Researcher: How does a nanobody grip a site that mixes nonpolar side chains with exposed acids? The target is a bacterial protein annotated as a phosphatidylinositol kinase.

Target sequence: MRSARILNHGQVAGLLEELLDGTFRFSYDPMYLASDKPPISLTLPKSEGPFVAPTLFPYFFGLLSEGSARELQVQTLNIDEDDTFGLLVATGEDTVGSVSIERLT

Starting nanobody: EVQLQESGGGLVQAGGSLRLSCAASGSLPDFGLAGWYRQAPGKQREVVAVILRDGITRYVDSVKGRFTISRDNAKNTVYLQMNSLKPEDTAVYYCNVREEGNWGVNEWGKGTLVTVSS

The two are predicted to dock like this:
């Protein structure tokens, strides 16, 4: 199981987990739920219960590097091309926009 | 519709304690979360502490170890126990609840003033 903290504008918004069976789980932080801040994505509305998906959620998948930048990450960081969690963490601090990713495990 | 009223504020010296209460009119419904918020002069209202339906609690870093949020369903009340109070805790304190599936802003009450003197 691997996990990453998801931040929005430098504040903890939630937890992204890759479970042992390869499924993904995202949960909003309770303090973020209580705040006036918007959801991180229209496809991940604010909710108490976790979101679960068999593959990386589309919002996070859209943050991944593409083309030659992704190929460089695969080669230089020894990350499997299909390891979407690993790729997300590797590029998360350099993403465009308000969201950043901080690996916890 | 739940209407909430805050009480228990007052003037207290630094290092002192206060217990805030948030009483519901009628029954306290099954919430996704209940929370305490505060607004100091010239600042935006911030989340101080939250308690989820299953009893999980979270706090803003500046109050961890000093404040405790709790819930008494039999009394329809949410509490905030504030210990080791500091002048920086001076604010109007509000409670609010978020129903599951409706995480937008509810109407705020009048709040209760907490003043911590040095």
């Amino acid at each position: 199981m691997r996990s990453a903290r998801i931040l929005n504008h430098g504040q903890v918004a939630g937890l992204l987990e890759e479970l042992l069976d390869g499924t993904f789980r995202f949960s909003y932080d309770p303090m973020y739920l209580a705040s006036d801040k918007p959801p991180i994505s229209l496809t991940l509305p604010k909710s108490e219960g976790p979101f679960v998906a068999p593959t990386l959620f589309p919002y996070f998948f859209g943050l991944l590097s593409e083309g030659s930048a992704r190929e460089l990450q695969v080669q230089t960081l020894n990350i499997d091309e299909d390891d979407t969690f690993g790729l997300l963490v590797a590029t998360g601090e350099d993403t465009v926009g308000s969201v950043s990713i901080e690996r916890l495990t | 519709e739940v209407q909430l009223q805050e009480s228990g504020g007052g003037l207290v010296q630094a290092g002192g304690s206060l217990r805030l209460s948030c009483a519901a009119s009628g029954s306290l419904p099954d919430f996704g979360l209940a929370g305490w918020y505060r607004q100091a002069p010239g600042k935006q209202r911030e989340v101080v502490a939250v308690i989820l339906r299953d009893g999980i609690t979270r706090y803003v870093d500046s109050v961890k170890g000093r404040f405790t949020i709790s819930r008494d369903n039999a009394k329809n009340t949410v509490y905030l126990q504030m210990n080791s109070l500091k002048p920086e805790d001076t604010a109007v304190y509000y409670c609010n609840v978020r129903e599951e599936g409706n995480w937008g802003v509810n109407e705020w009450g009048k709040g209760t003033l907490v003043t911590v003197s040095s």

Modeller: It must cover a target helix bearing Pro30, Met31, Leu33 and Ala34 while accommodating the target's loop acids, Asp36 and Glu48. Numbering runs sequentially along each chain, and all edits are on the binder. These structures and outcomes are computed, not measured, and real binding may differ.

Researcher: In CDR2, Val50 rests on target Pro30 and Met31, and Leu52 on that proline. Does Val50Ile + Leu52Asn bring stronger binding?

Modeller: No, predicted binding weakens sharply. No reliable pose emerges. Isoleucine may crowd the helix, or polar asparagine may suit the proline ring poorly.

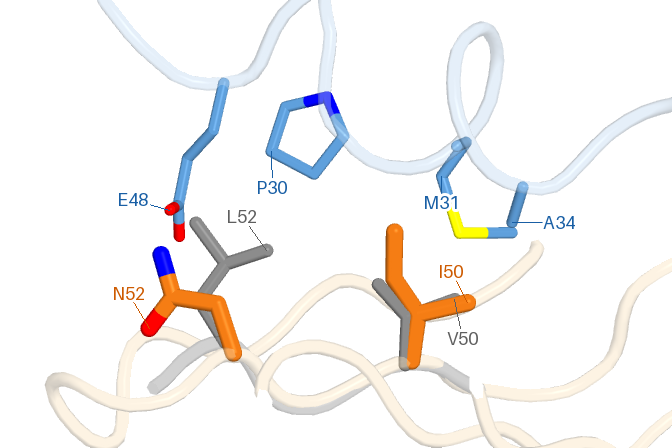
Val50Ile + Leu52Asn is overlaid on the earlier pose near target Pro30 and Met31, with old side chains gray, new ones orange and target residues blue. Dashes in these pictures mark polar contacts in a single prediction; the text follows the consensus of the predictions, so the two can differ.

Researcher: Binder Tyr59 grazes target Met31, while Trp103 in CDR3 lies against target Leu33, Lys46, Ser47 and Glu48. Would Tyr59Trp + Trp103Asp beat the starting design?

Modeller: Probably not; it is predicted to fall short. Its placement is uncertain, but aspartate plausibly sacrifices broad packing and repels target Glu48.

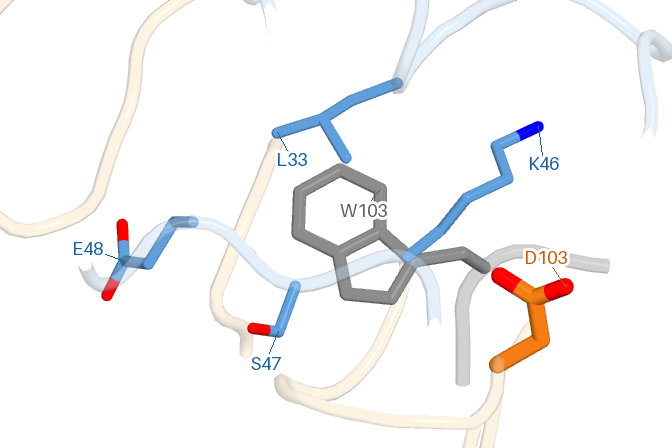
Trp103Asp is shown beside target Leu33, Lys46, Ser47 and Glu48.

Researcher: Leu33 in CDR1 touches target Ala34, and Arg53 in CDR2 forms a salt bridge with target Glu48. Does Leu33Tyr + Arg53Val improve complementarity?

Modeller: No, modelled binding worsens greatly, with no dependable pose. Valine cannot pair with the acid, and tyrosine may be too bulky.

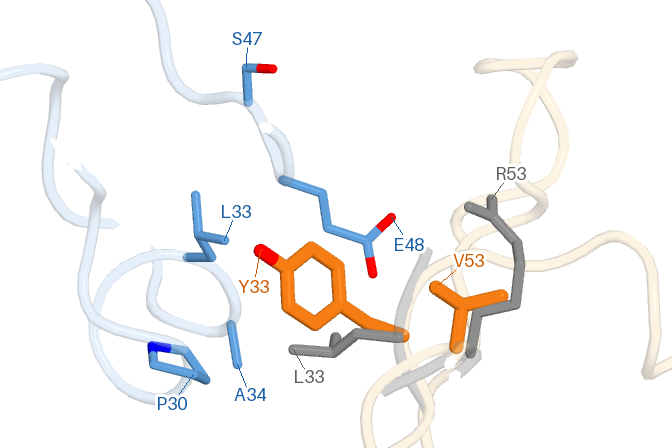
Leu33Tyr + Arg53Val is overlaid on the earlier pose near target Ala34 and Glu48.

Researcher: Arg53Gly + Arg58Leu removes that same bridge and a CDR2 arginine lying across target Pro30 and Met31. Does association weaken or strengthen?

Modeller: It is predicted to weaken. The new contacts are unresolved, though glycine might loosen the loop besides losing the charge.

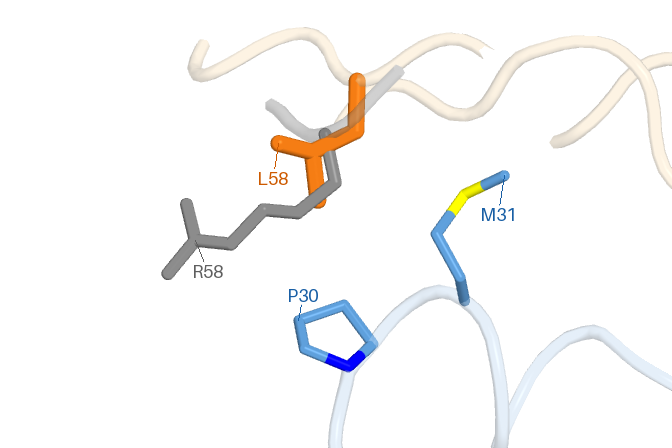
Arg58Leu is shown beside target Pro30 and Met31.

Researcher: Binder Leu52 covers target Pro30, while Glu99 in CDR3 has no lasting contact. Does Leu52Phe + Glu99Arg hold on as well as before?

Modeller: No, it is expected to hold far less well. Without a settled pose, crowding by the ring and disturbance of CDR3 by the charge reversal both remain possible.

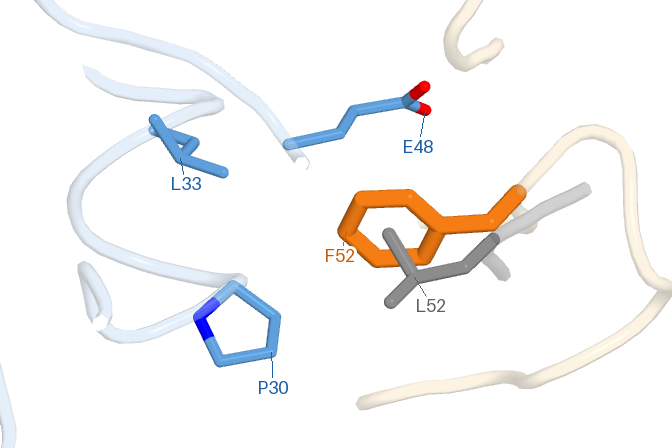
Leu52Phe is shown with target Pro30, Leu33 and Glu48.

Researcher: Leu52Phe + Trp103Phe alters that proline contact and the ring spanning the target's helix and loop. With only these differences, would binding stay the same?

Modeller: No, predicted binding drops steeply. No clear arrangement emerges; perhaps one phenylalanine is too large and the other too small.

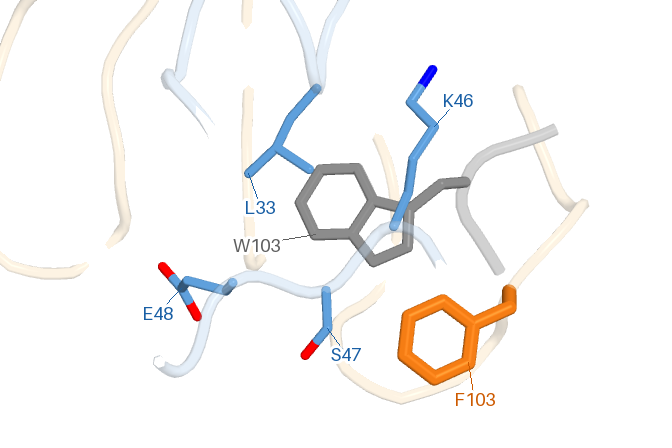
Trp103Phe is overlaid on the earlier pose beside target Leu33, Lys46, Ser47 and Glu48.

Researcher: In CDR1, Gly32 brushes target Glu48 and Leu33 meets target Ala34. Does Gly32Lys + Leu33Tyr bring stronger binding?

Modeller: No, computed binding weakens, and the pose is uncertain. Lysine could attract the acid, but either larger side chain may lack room.

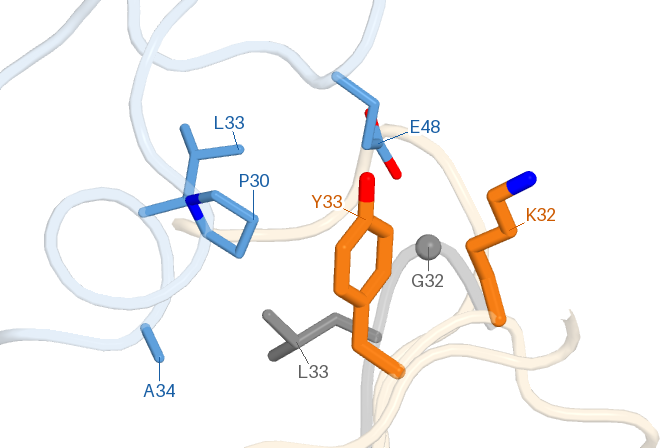
Gly32Lys + Leu33Tyr is shown near target Ala34 and Glu48.

Researcher: Leu52Gly + Tyr59Trp changes the packing against target Pro30 and the glancing contact with target Met31. Would it beat the starting design?

Modeller: Probably not; the prediction puts it far behind. It has no trustworthy placement, but glycine probably leaves the proline uncovered.

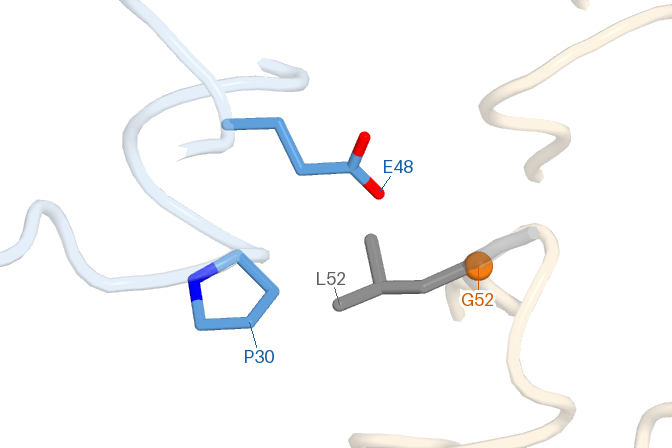
Leu52Gly is overlaid on the earlier pose near target Pro30 and Glu48.

Researcher: Binder Arg58 covers target Pro30 and Met31, and Arg98 in CDR3 pairs with target Asp36. Does Arg58Lys + Arg98Tyr improve complementarity?

Modeller: No, predicted binding is much worse, with no well-defined complex. Lysine keeps its position's charge whereas tyrosine does not, so the missing salt bridge is one plausible cause.

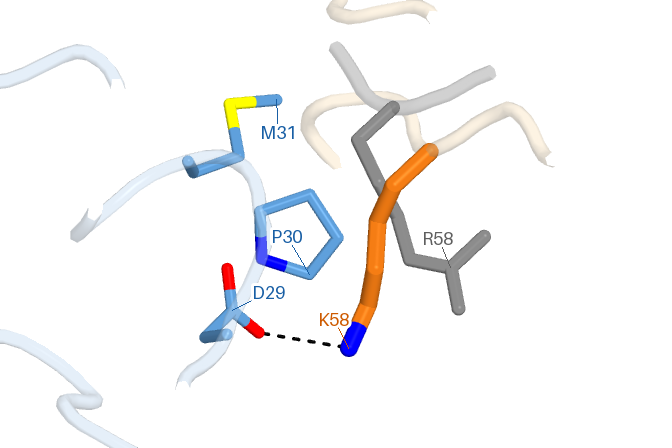
Arg58Lys is shown beside target Asp29, Pro30 and Met31.

Researcher: Leu52Ile + Arg98Met again replaces the partners of target Pro30 and Asp36. Does association weaken or strengthen?

Modeller: The modelled association weakens. Contacts cannot be assigned, but methionine offers no charge, and isoleucine's different branching may fit the proline less well.

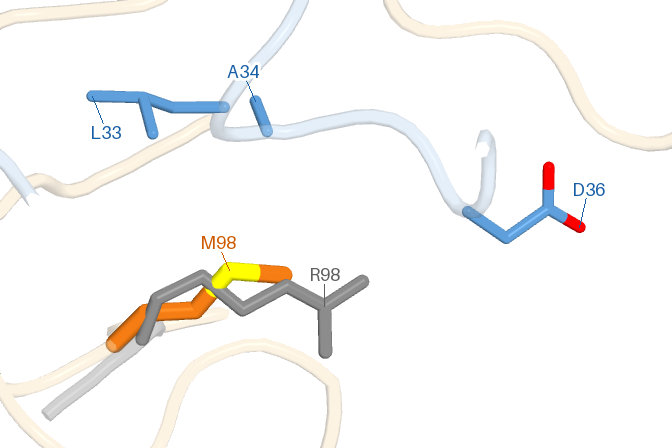
Arg98Met is shown with target Leu33, Ala34 and Asp36.

Researcher: Binder Arg58 leans on target Pro30 and Met31, and its neighbour Tyr59 just reaches that methionine. Does Arg58Tyr + Tyr59Phe hold on as well?

Modeller: Yes, about as well in the prediction, so the starting design stays. Both replacements keep those contacts, although binder Val50 loses target Pro30. Position 58 may supply packing surface more than charge.

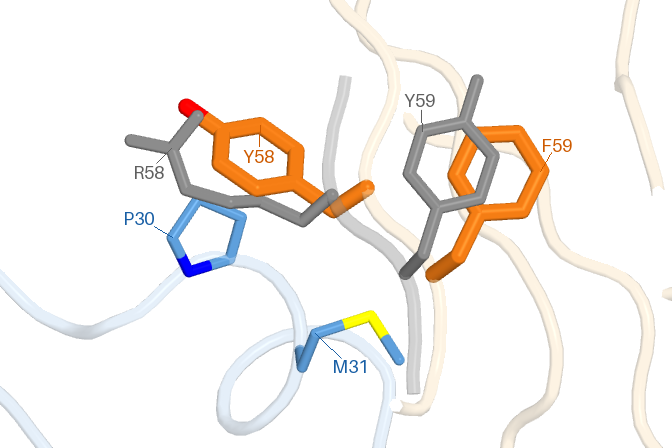
Arg58Tyr + Tyr59Phe is shown beside target Pro30 and Met31.

Researcher: Binder Gly32 skims target Glu48, and binder Arg53 pairs with it. If Gly32Ala + Arg53Ser were the only change, would binding stay the same?

Modeller: No, predicted binding increases, and this becomes the working design. Alanine packs against target Glu48, serine hydrogen-bonds to it, and Glu100 in CDR3 gains contact with target Ser47. Closer packing and a retained polar contact may outweigh the lost bridge.

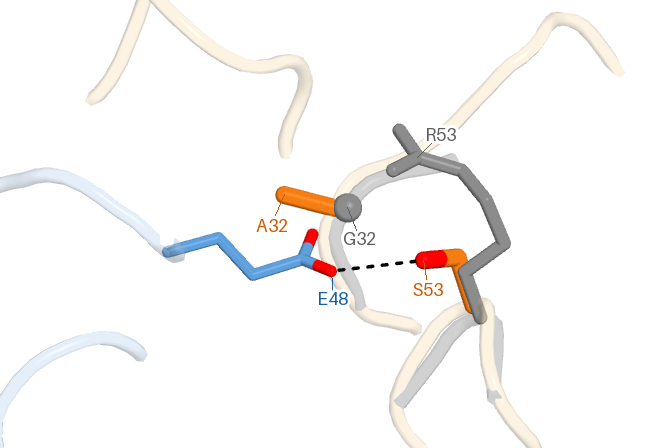
Gly32Ala + Arg53Ser is shown beside target Glu48.

Researcher: Binder Ser53 now hydrogen-bonds to target Glu48, while Asn106 in CDR3 has no steady partner. Does Ser53Arg + Asn106Gln bring stronger binding than the working design?

Modeller: Yes, stronger binding is predicted, and both edits carry forward alongside Ala32. The salt bridge returns, and binder Glu100 gains packing against target Glu48. Glutamine makes no lasting contact either, so the bridge is the likelier explanation, though the edits are not separated.

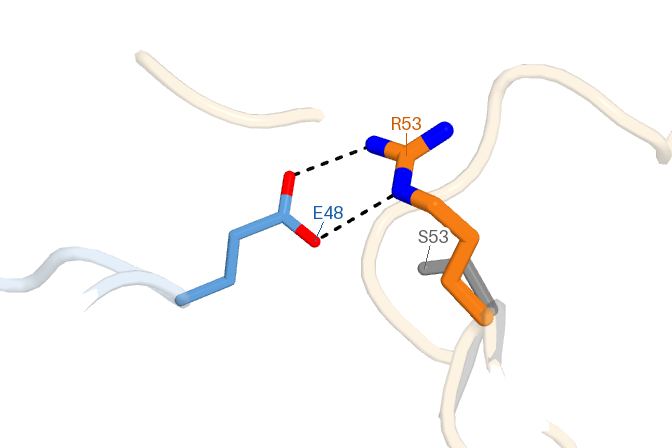
Ser53Arg is shown beside target Glu48.

Researcher: Leu52Phe + Tyr59Thr replaces the leucine on target Pro30 and the tyrosine grazing target Met31. Would it beat the working design?

Modeller: Probably not; it is expected to fall far short. Its pose is unresolved. Phenylalanine at 52 fares badly with each partner edit, suggesting limited room there.

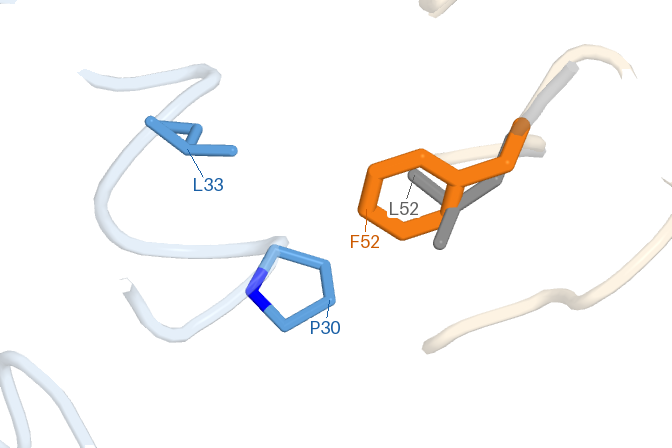
Leu52Phe is overlaid on the earlier pose near target Pro30 and Leu33.

Researcher: Binder Arg53 pairs with target Glu48, and binder Trp103 now supplements its packing with a hydrogen bond to the backbone of target Lys46. Does Arg53Leu + Trp103Phe improve complementarity?

Modeller: No, computed binding worsens greatly. Leucine finds no stable contact. Phenylalanine still touches target Leu33, Lys46 and Ser47, but loses Glu48 and the hydrogen bond. Binder Arg98 also loses its bridge, and binder Glu100 some loop contacts, suggesting that the disruption spreads.

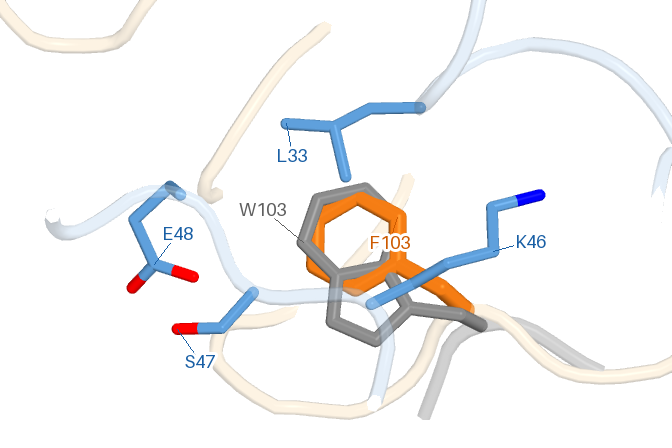
Trp103Phe is shown with target Leu33, Lys46, Ser47 and Glu48.

Researcher: Binder Arg98 pairs with target Asp36 and hydrogen-bonds to target Ala34's backbone. Binder Glu100 hydrogen-bonds to target Ser47 and Glu48's backbone, despite sitting near that acid's charge. Does Arg98Tyr + Glu100Gln weaken or strengthen association?

Modeller: It greatly weakens the predicted association, so neither edit is kept. Tyrosine touches target Leu33 and hydrogen-bonds to target Lys46's backbone, while glutamine only brushes target Glu48. Framework Val47 loses target Ala34 and Ser35. Any relief of repulsion apparently cannot repay the lost interactions.

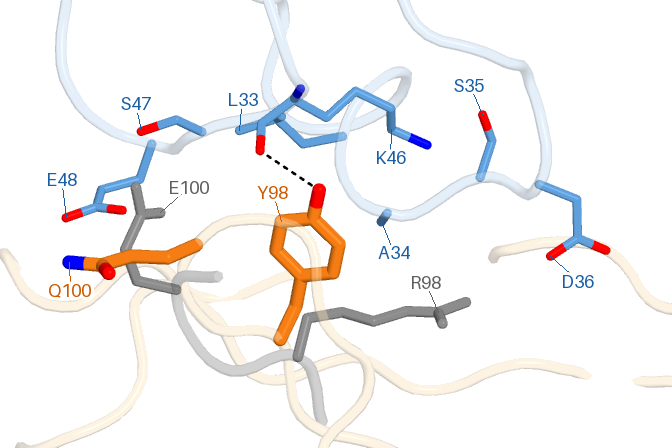
Arg98Tyr + Glu100Gln is shown near target Leu33, Ala34, Asp36, Lys46, Ser47 and Glu48.

Researcher: Which design is best overall?

Modeller: The one carrying Gly32Ala + Asn106Gln, with Arg53 restored. It is predicted to bind far better than the start, with moderate confidence in the interface.

Its sequence: EVQLQESGGGLVQAGGSLRLSCAASGSLPDFALAGWYRQAPGKQREVVAVILRDGITRYVDSVKGRFTISRDNAKNTVYLQMNSLKPEDTAVYYCNVREEGNWGVQEWGKGTLVTVSS

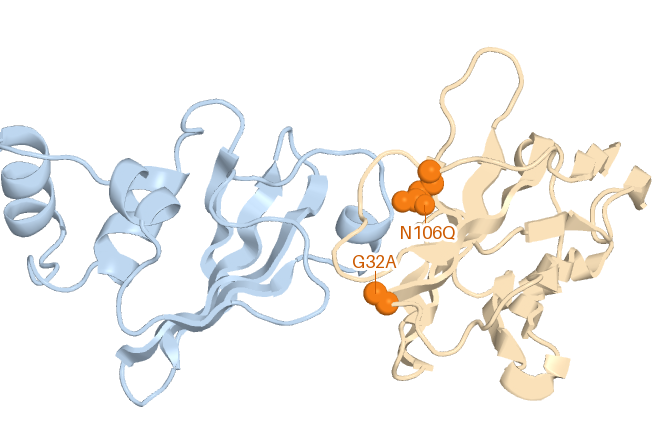
The whole complex shows the target in pale blue and the binder in pale orange, with Gly32Ala + Asn106Gln as orange spheres.

Researcher: What does this target want from a binder?

Modeller: The predictions favor aliphatic cover for the target helix from binder Leu33, Val47, Val50 and Leu52, with framework Tyr37 hydrogen-bonding to target Ala34's backbone. Arginine or tyrosine can supply packing at binder position 58.

At the target loops, they favor binder Arg98 and Arg53 facing target Asp36 and Glu48 respectively, and a small alanine at binder position 32. The binder's broad Trp103 ring and hydrogen-bonding Glu100 complete the interface.

They disfavor reshaping binder Leu52, enlarging its Leu33, shrinking its Trp103, removing the charge at 98 or leaving 53 without a polar side chain. Because every trial pairs edits, these preferences for individual positions remain inferences.